The target was General stress protein 26 from Flavobacteriaceae, possibly a single domain of it.

Target sequence: MYNDEILSRDEKINKIRGIVRDNPICMMATNLVKIPFSAYPMTTLDLVDKGDLIFFTSKKATPFNEIEKDNRVQLLYANDDKKEYLNVFAHATHIFDNLLLDKLWTPIMNRWFDGKNDPDLVILSVSIVHANYWISEDSDSGESGFINLQNYGDVDYKVDQ

Starting binder sequence: SEQEDRDALLVVTFAFQFPKMPKGMSDEEILKEFERAYEKYKGNTFAKMFSKFVIDKLKKKIQ

The predicted pose of the binder on its target:
Amino acid sequence: MYNDEILSRDEKINKIRGIVRDNPICMMATNLVKIPFSAYPMTTLDLVDKGDLIFFTSKKATPFNEIEKDNRVQLLYANDDKKEYLNVFAHATHIFDNLLLDKLWTPIMNRWFDGKNDPDLVILSVSIVHANYWISEDSDSGESGFINLQNYGDVDYKVDQ
Amino acid sequence: SEQEDRDALLVVTFAFQFPKMPKGMSDEEILKEFERAYEKYKGNTFAKMFSKFVIDKLKKKIQ
């Protein structure tokens, strides 16, 4: 696999999307400065076009306060059937977005929330900074790579302020 | 269905994220959701591990 310099932003996002689509549960590590740090299983619900991984969580869950204090997170995905592994460094933000909520809400969530308007329900938007991936093949040959998505918001639009 | 599969993953991960039990579900109903997740997603390392862990605990509790 060619290195990060060859892929466009859309190609990088599509590479990550392909790994995550078939493998939506990750371990998300929070409070990364603490030893030992915290880690939680999380279900990935979407990878949106701007490159954010989307999750549901609660203001009452332990990761909420840790993320508000330090938004750096590490996500680990592992698919043993496909031999695909992904390690993502990212910035997590608690957001409100009615369109994402309507798109991603499912009635099973009523088991934990009082409908989609429950004030404790939170969307977690995880903006990918960089990622490493490994894809192993049966013949001992494999592929690995590094994807850098940092600074895509800095280009092409400059304003004196 | 794809939605049922996603629902099962949410049940698995929410069970480890939130301190309260899912409302209106018995231990047997919870077990069935975890068994569905295990069967559908046993190729995903974490889905397999967390669903199996809970399945084993609930089966012991229900006995």

All structures and binding outcomes here were computed, and none was measured.

## Trial 1: M25R

In the M25R variant, predicted binding was weaker than in the template, the best design so far and at this point the starting sequence. Met25, in a binder loop, had rested against the target's Arg111. The variant could not be placed reliably, but a second positive charge may have been repelled by that arginine.

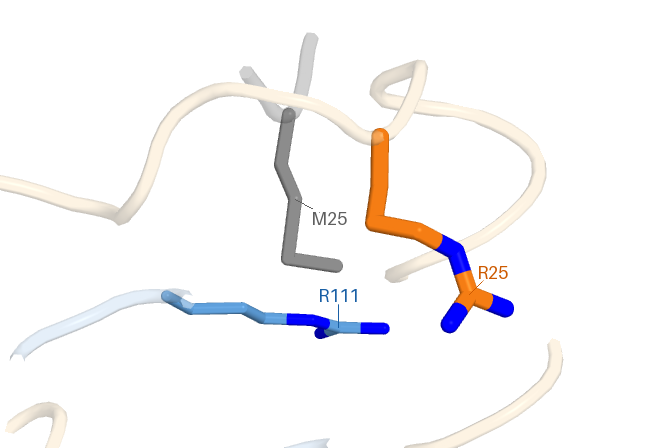
M25R beside target Arg111, with the old side chain in gray, the new one in orange and the target in blue. Throughout, dashed lines are the polar contacts of just the one model drawn; a bond that most other predictions lack is treated as absent in the text.

## Trial 2: F46K

Modeling suggested that, upon F46K, the binder lost much of its affinity. Phe46, in binder helix 3, had covered target Cys26, Met27, Leu76, Tyr77 and Ala78. No dependable binding mode emerged. This largely nonpolar patch probably suited an aromatic ring far better than a charged lysine.

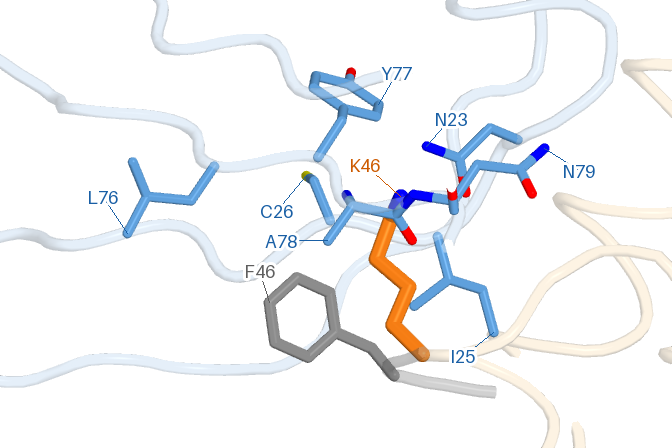
F46K laid onto the template's pose, near target Ile25, Cys26, Leu76, Tyr77 and Ala78.

## Trial 3: L9K

After L9K, predicted binding was reduced. Leu9, in helix 1, had lain against target Pro24 and Ile25, with its backbone hydrogen-bonded to Thr43. Lysine touched the same residues but lacked that bond, and the binder's Arg6, Asp7 and Thr13 also lost contacts, although Leu10 reached target Ile108. The charged side chain may have seated the helix less well on this nonpolar surface.

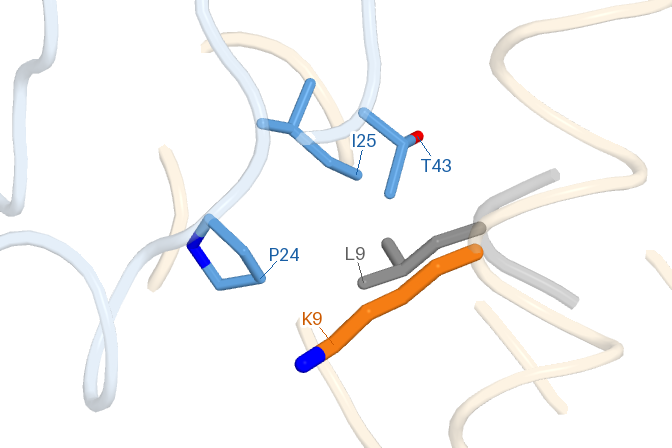
L9K with target Pro24, Ile25 and Thr43.

## Trial 4: F14D+F46P

In the F14D+F46P variant, the computed interaction was far weaker than in the template. Phe14, in helix 1, had nestled among target Phe56, Met109, Trp112 and Phe113, while Phe46 occupied the patch around Leu76. The variant's position was uncertain. Aspartate is costly to bury and proline can distort a helix, so either could have contributed.

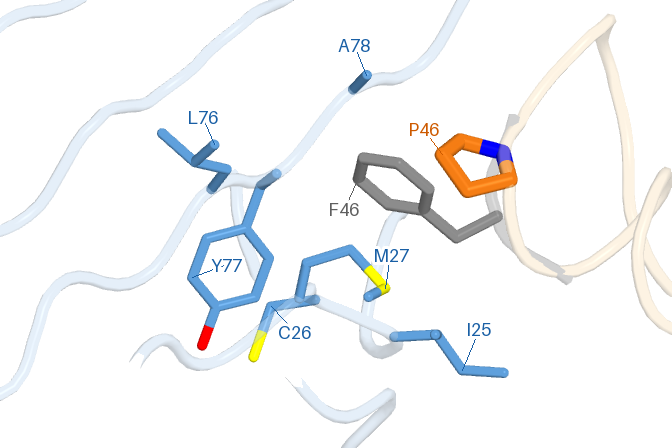
F46P laid onto the template's pose, near target Cys26, Met27, Leu76, Tyr77 and Ala78.

## Trial 5: F14H+F18K

Modeling indicated that F14H+F18K caused a large loss of affinity. Binder Phe18, a helical turn beyond Phe14, had contacted target Ser58 and Ala61 and shared Trp112 and Phe113 with it. No reliable complex was obtained. Making both positions polar probably removed much of the cover for the target's aromatic cluster, though their separate effects were unresolved.

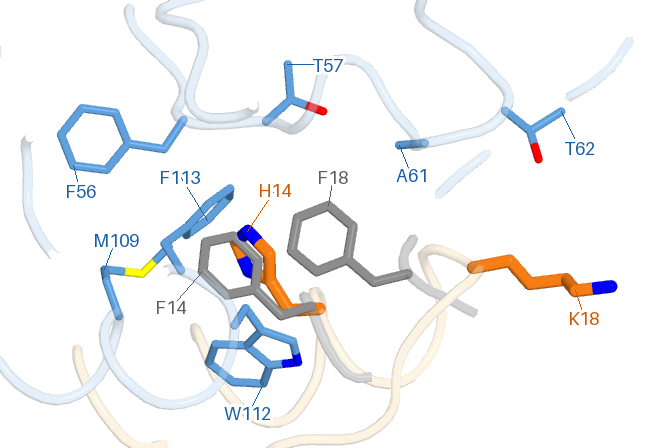
F14H+F18K with target Phe56, Ala61, Met109, Trp112 and Phe113.

## Trial 6: V11M+P22V

Binding after V11M+P22V was predicted to decline. Val11, in helix 1, had met target Ile108 and Trp112, and Pro22, in the following loop, had met Arg111 and Trp112. The new contacts could not be established. Both replacements were nonpolar, so the cause may have been crowding by the longer methionine or the loss of proline's rigidity.

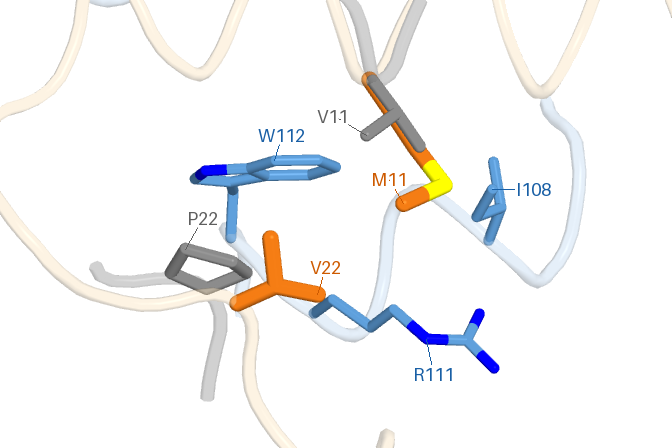
V11M+P22V with target Ile108, Arg111 and Trp112.

## Trial 7: G43V

The G43V variant was modeled to bind more weakly than the template. Gly43, in the loop before helix 3, had formed a main-chain hydrogen bond with the backbone of target Asp80. The variant had no well-defined placement. Glycine permits backbone angles that are difficult for other residues, and this loop may have relied on them.

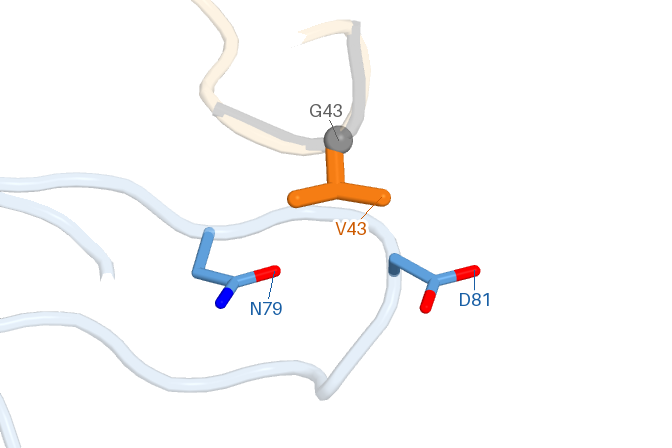
G43V near target Asn79 and Asp81.

## Trial 8: T13Q+K23N

The calculations suggested that, upon T13Q+K23N, the binder lost affinity. In helix 1, Gln13 kept threonine's hydrogen bond to target Thr43 and added bonds to the backbone of Thr43 and Phe56, but no longer touched Ile25 or Pro41. In the loop, the binder's Asn23 kept a backbone bond to target Arg111 but lost lysine's packing there and its salt bridge to Asp114. Binder Gln17 and Phe18 also lost contacts. The new hydrogen bonds apparently did not offset these losses, which could not be apportioned between the substitutions.

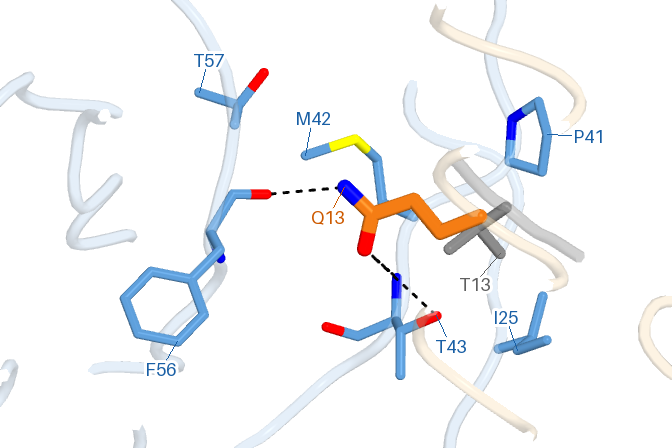
T13Q with target Ile25, Pro41, Met42, Thr43 and Phe56.

## Trial 9: V54L

After V54L, predicted binding was greatly improved, and this variant became the template. Neither residue at this helix 3 position made lasting contact with the target. Elsewhere, binder Gln3, Arg6 and Phe14 lost their respective contacts with target Thr106, Leu45 and Met109, so the interface did not explain the gain. Leucine favors helices more than valine does and may have stabilized the binder's fold.

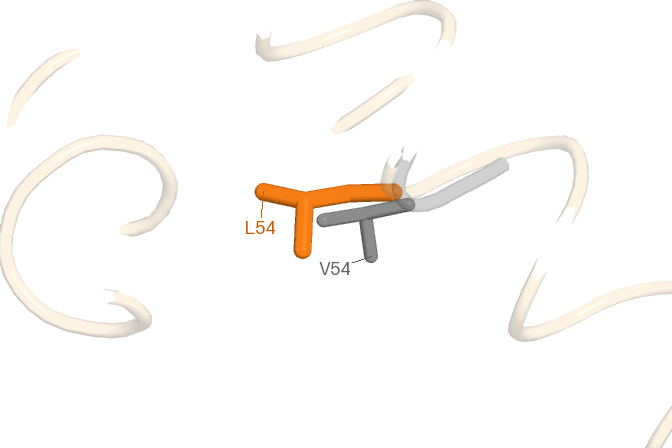
V54L, with no target residue close enough to be drawn.

## Trial 10: F18Q

In the F18Q variant, predicted binding was about as strong as in the template, which was retained. Glutamine stayed against target Trp112 but gave up Ser58 and Phe113. Binder Phe14 regained target Met109 and binder Pro19 reached target Lys60, while binder Thr45 stopped packing against target Ala78. These shifts may have balanced out, and a ring appeared dispensable at the end of helix 1.

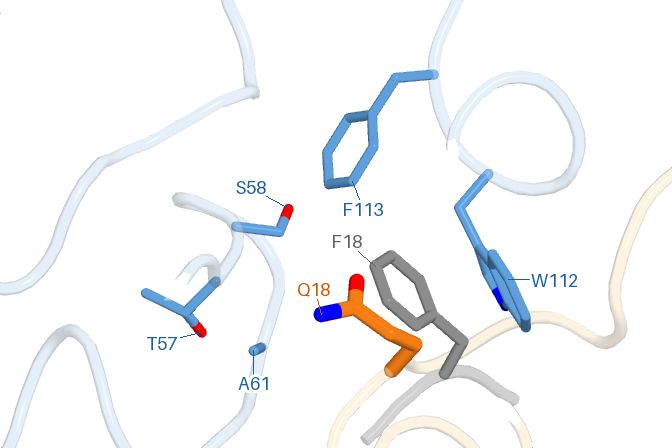
F18Q with target Ser58, Ala61, Trp112 and Phe113.

## Trial 11: L9F+T13G

Modeling suggested that L9F+T13G lowered affinity. Phe9 touched target Pro24 and Thr43 but lost leucine's contact with Ile25 and the backbone bond to Thr43. Gly13 only grazed Ile25 and Thr43, where threonine had both packed and hydrogen-bonded. Nearby contacts were rearranged, and binder Gln17 lost its bond to target Thr57. Glycine may have left a gap and loosened the helix, but the bulkier phenylalanine could also have been responsible.

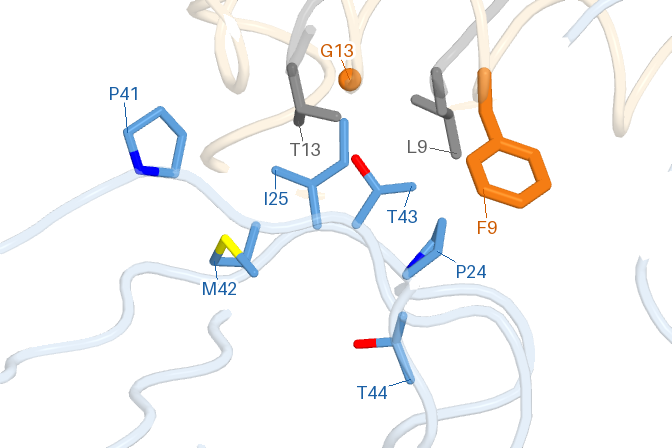
L9F+T13G with target Pro24, Ile25, Pro41, Met42 and Thr43.

## Trial 12: F14L

Computed binding after F14L was reduced. Leucine kept target Trp112 and picked up Met109, but did not reach Phe56 or Phe113. New contacts from binder Leu10 and Asn44 apparently did not compensate. Since leucine is also hydrophobic, the pocket seemed to favor the size and flat shape of phenylalanine in particular.

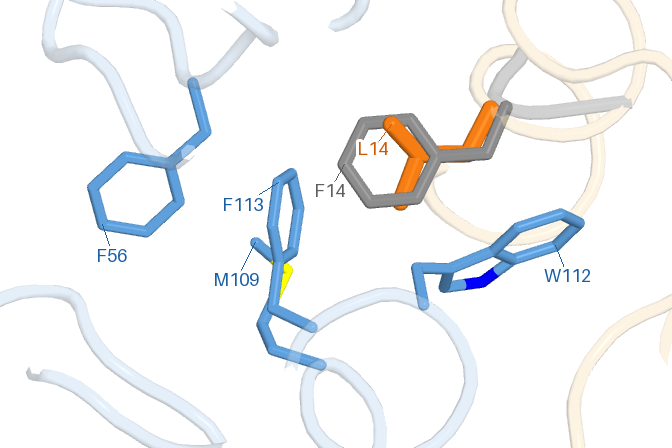
F14L with target Phe56, Met109, Trp112 and Phe113.

## Trial 13: D7Y+F14Y

In the D7Y+F14Y variant, predicted binding was much weaker than in the template. Tyr7, early in helix 1, still lay against target Thr106 and Ile108 and added Leu45, but exchanged aspartate's hydrogen bond to Thr106 for one to the Leu104 backbone. Tyr14 kept Trp112 and hydrogen-bonded to the Phe56 backbone, yet no longer packed against Phe56 or Phe113. Its hydroxyl may have displaced the ring within the pocket, although neither substitution was tested alone.

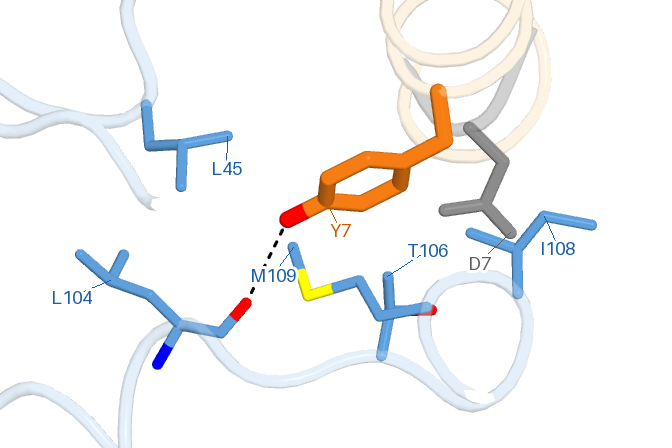
D7Y with target Leu45, Leu104, Thr106, Ile108 and Met109.

## Trial 14: G43F

Modeling indicated that, upon G43F, the binder lost affinity. Phenylalanine preserved the backbone bond to target Asp80 and added contacts with Asn23, Asn79 and Asp81. The binder's Asn44 gained contacts too, but its Thr45 lost both packing and a backbone bond with target Ala78. As with valine, a side chain here may have strained the loop, and the polar surroundings probably offered a ring little in return.

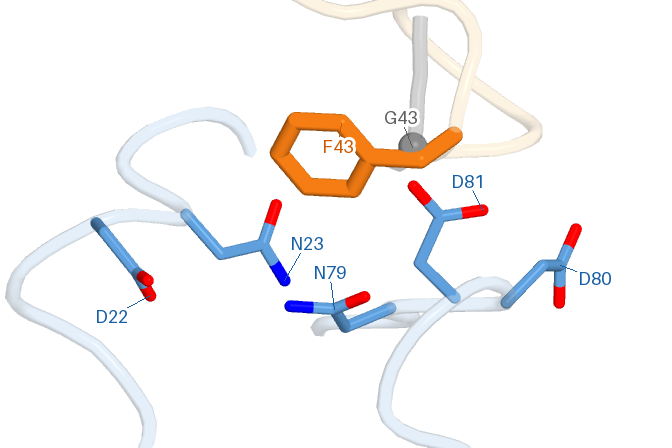
G43F with target Asn23, Asn79, Asp80 and Asp81.

## Trial 15: A15I

Binding after A15I was predicted to improve, and the substitution joined V54L in the template. Ala15, in helix 1, had no persistent target contact, and isoleucine only brushed target Trp112. Binder Gln3, Arg6 and Leu10, however, gained contacts with target Thr106, Leu45 and Met109, respectively. The larger nonpolar side chain may have helped indirectly, by settling the helix against the target.

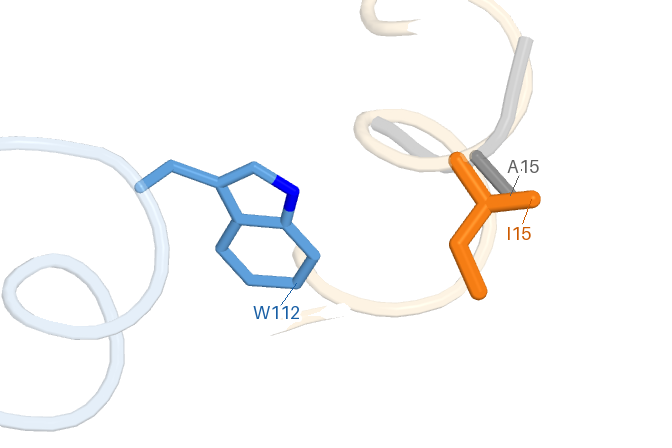
A15I beside target Trp112.

## Trial 16: K32A

In the K32A variant, predicted binding was about equal to that of the template, and the substitution was not kept. Neither lysine nor alanine at this helix 2 position engaged the target, and no other contacts changed. The charge appeared to matter little.

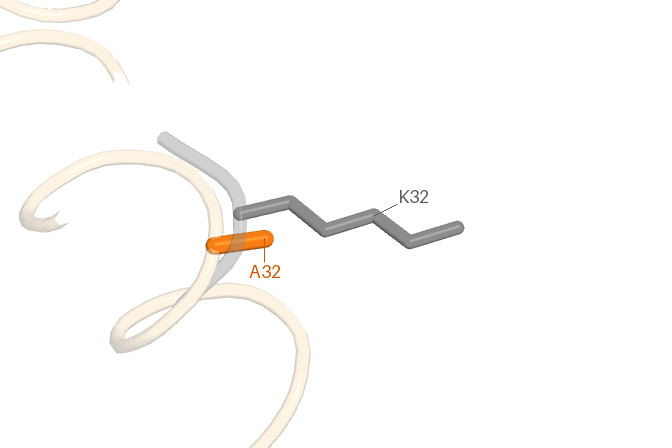
K32A, with no target residue close enough to be drawn.

## Trial 17: P19G+I62M

Modeling suggested that, upon P19G+I62M, the binder gained affinity, and both substitutions were kept. Neither position 19, in the loop after helix 1, nor position 62, at the end of helix 3, held a stable target contact before or after. Binder Thr13 stopped packing against target Thr43, which did not explain the gain. A more flexible loop or altered internal packing may have helped.

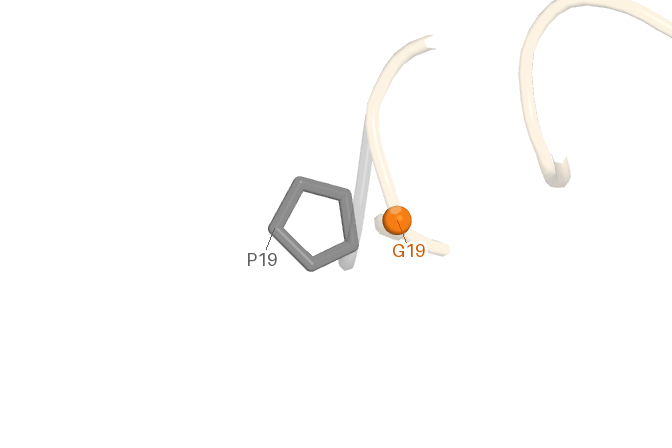
P19G, with no target residue close enough to be drawn.

## Final design

The best design carried A15I+P19G+V54L+I62M. Its interface was modeled with confidence, and it was predicted to bind far better than the starting design.

Final binder sequence: SEQEDRDALLVVTFIFQFGKMPKGMSDEEILKEFERAYEKYKGNTFAKMFSKFLIDKLKKKMQ

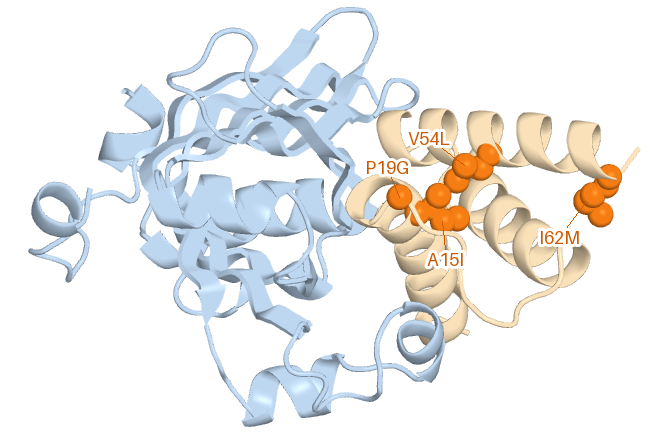
The final complex, with the target in pale blue, the binder in pale orange and the side chains that differ from the start as orange spheres.

## What the predictions favored

The predictions favored phenylalanine at two hydrophobic sites: binder position 14, among target Phe56, Met109, Trp112 and Phe113, and binder position 46, against target Ile25, Cys26, Met27, Leu76 and Tyr77. Even leucine at 14 lowered predicted binding, and lysine at 46 lowered it greatly. Position 18, by contrast, tolerated glutamine.

Around these sites, the models preferred leucine to lysine at binder position 9, beside target Pro24 and Ile25, and methionine to arginine at 25, beside target Arg111. At position 43 they preferred glycine to either larger residue, in a loop leading into hydrogen bonds with target Ala78 to Asp80. Support was less direct for the binder's Asp7 and Thr13, which hydrogen-bonded to target Thr106 and Thr43, for its Val11 and Pro22 against target Trp112, and for its Lys23 opposite target Asp114, since these were changed only in pairs.

Overall, the predictions argued against placing charges on the nonpolar patches or trading close packing for extra hydrogen bonds. They favored preserving the contacting residues and refining positions with little or no target contact, using Leu54, Ile15 and the Gly19 and Met62 pair, possibly because these supported the binder's shape.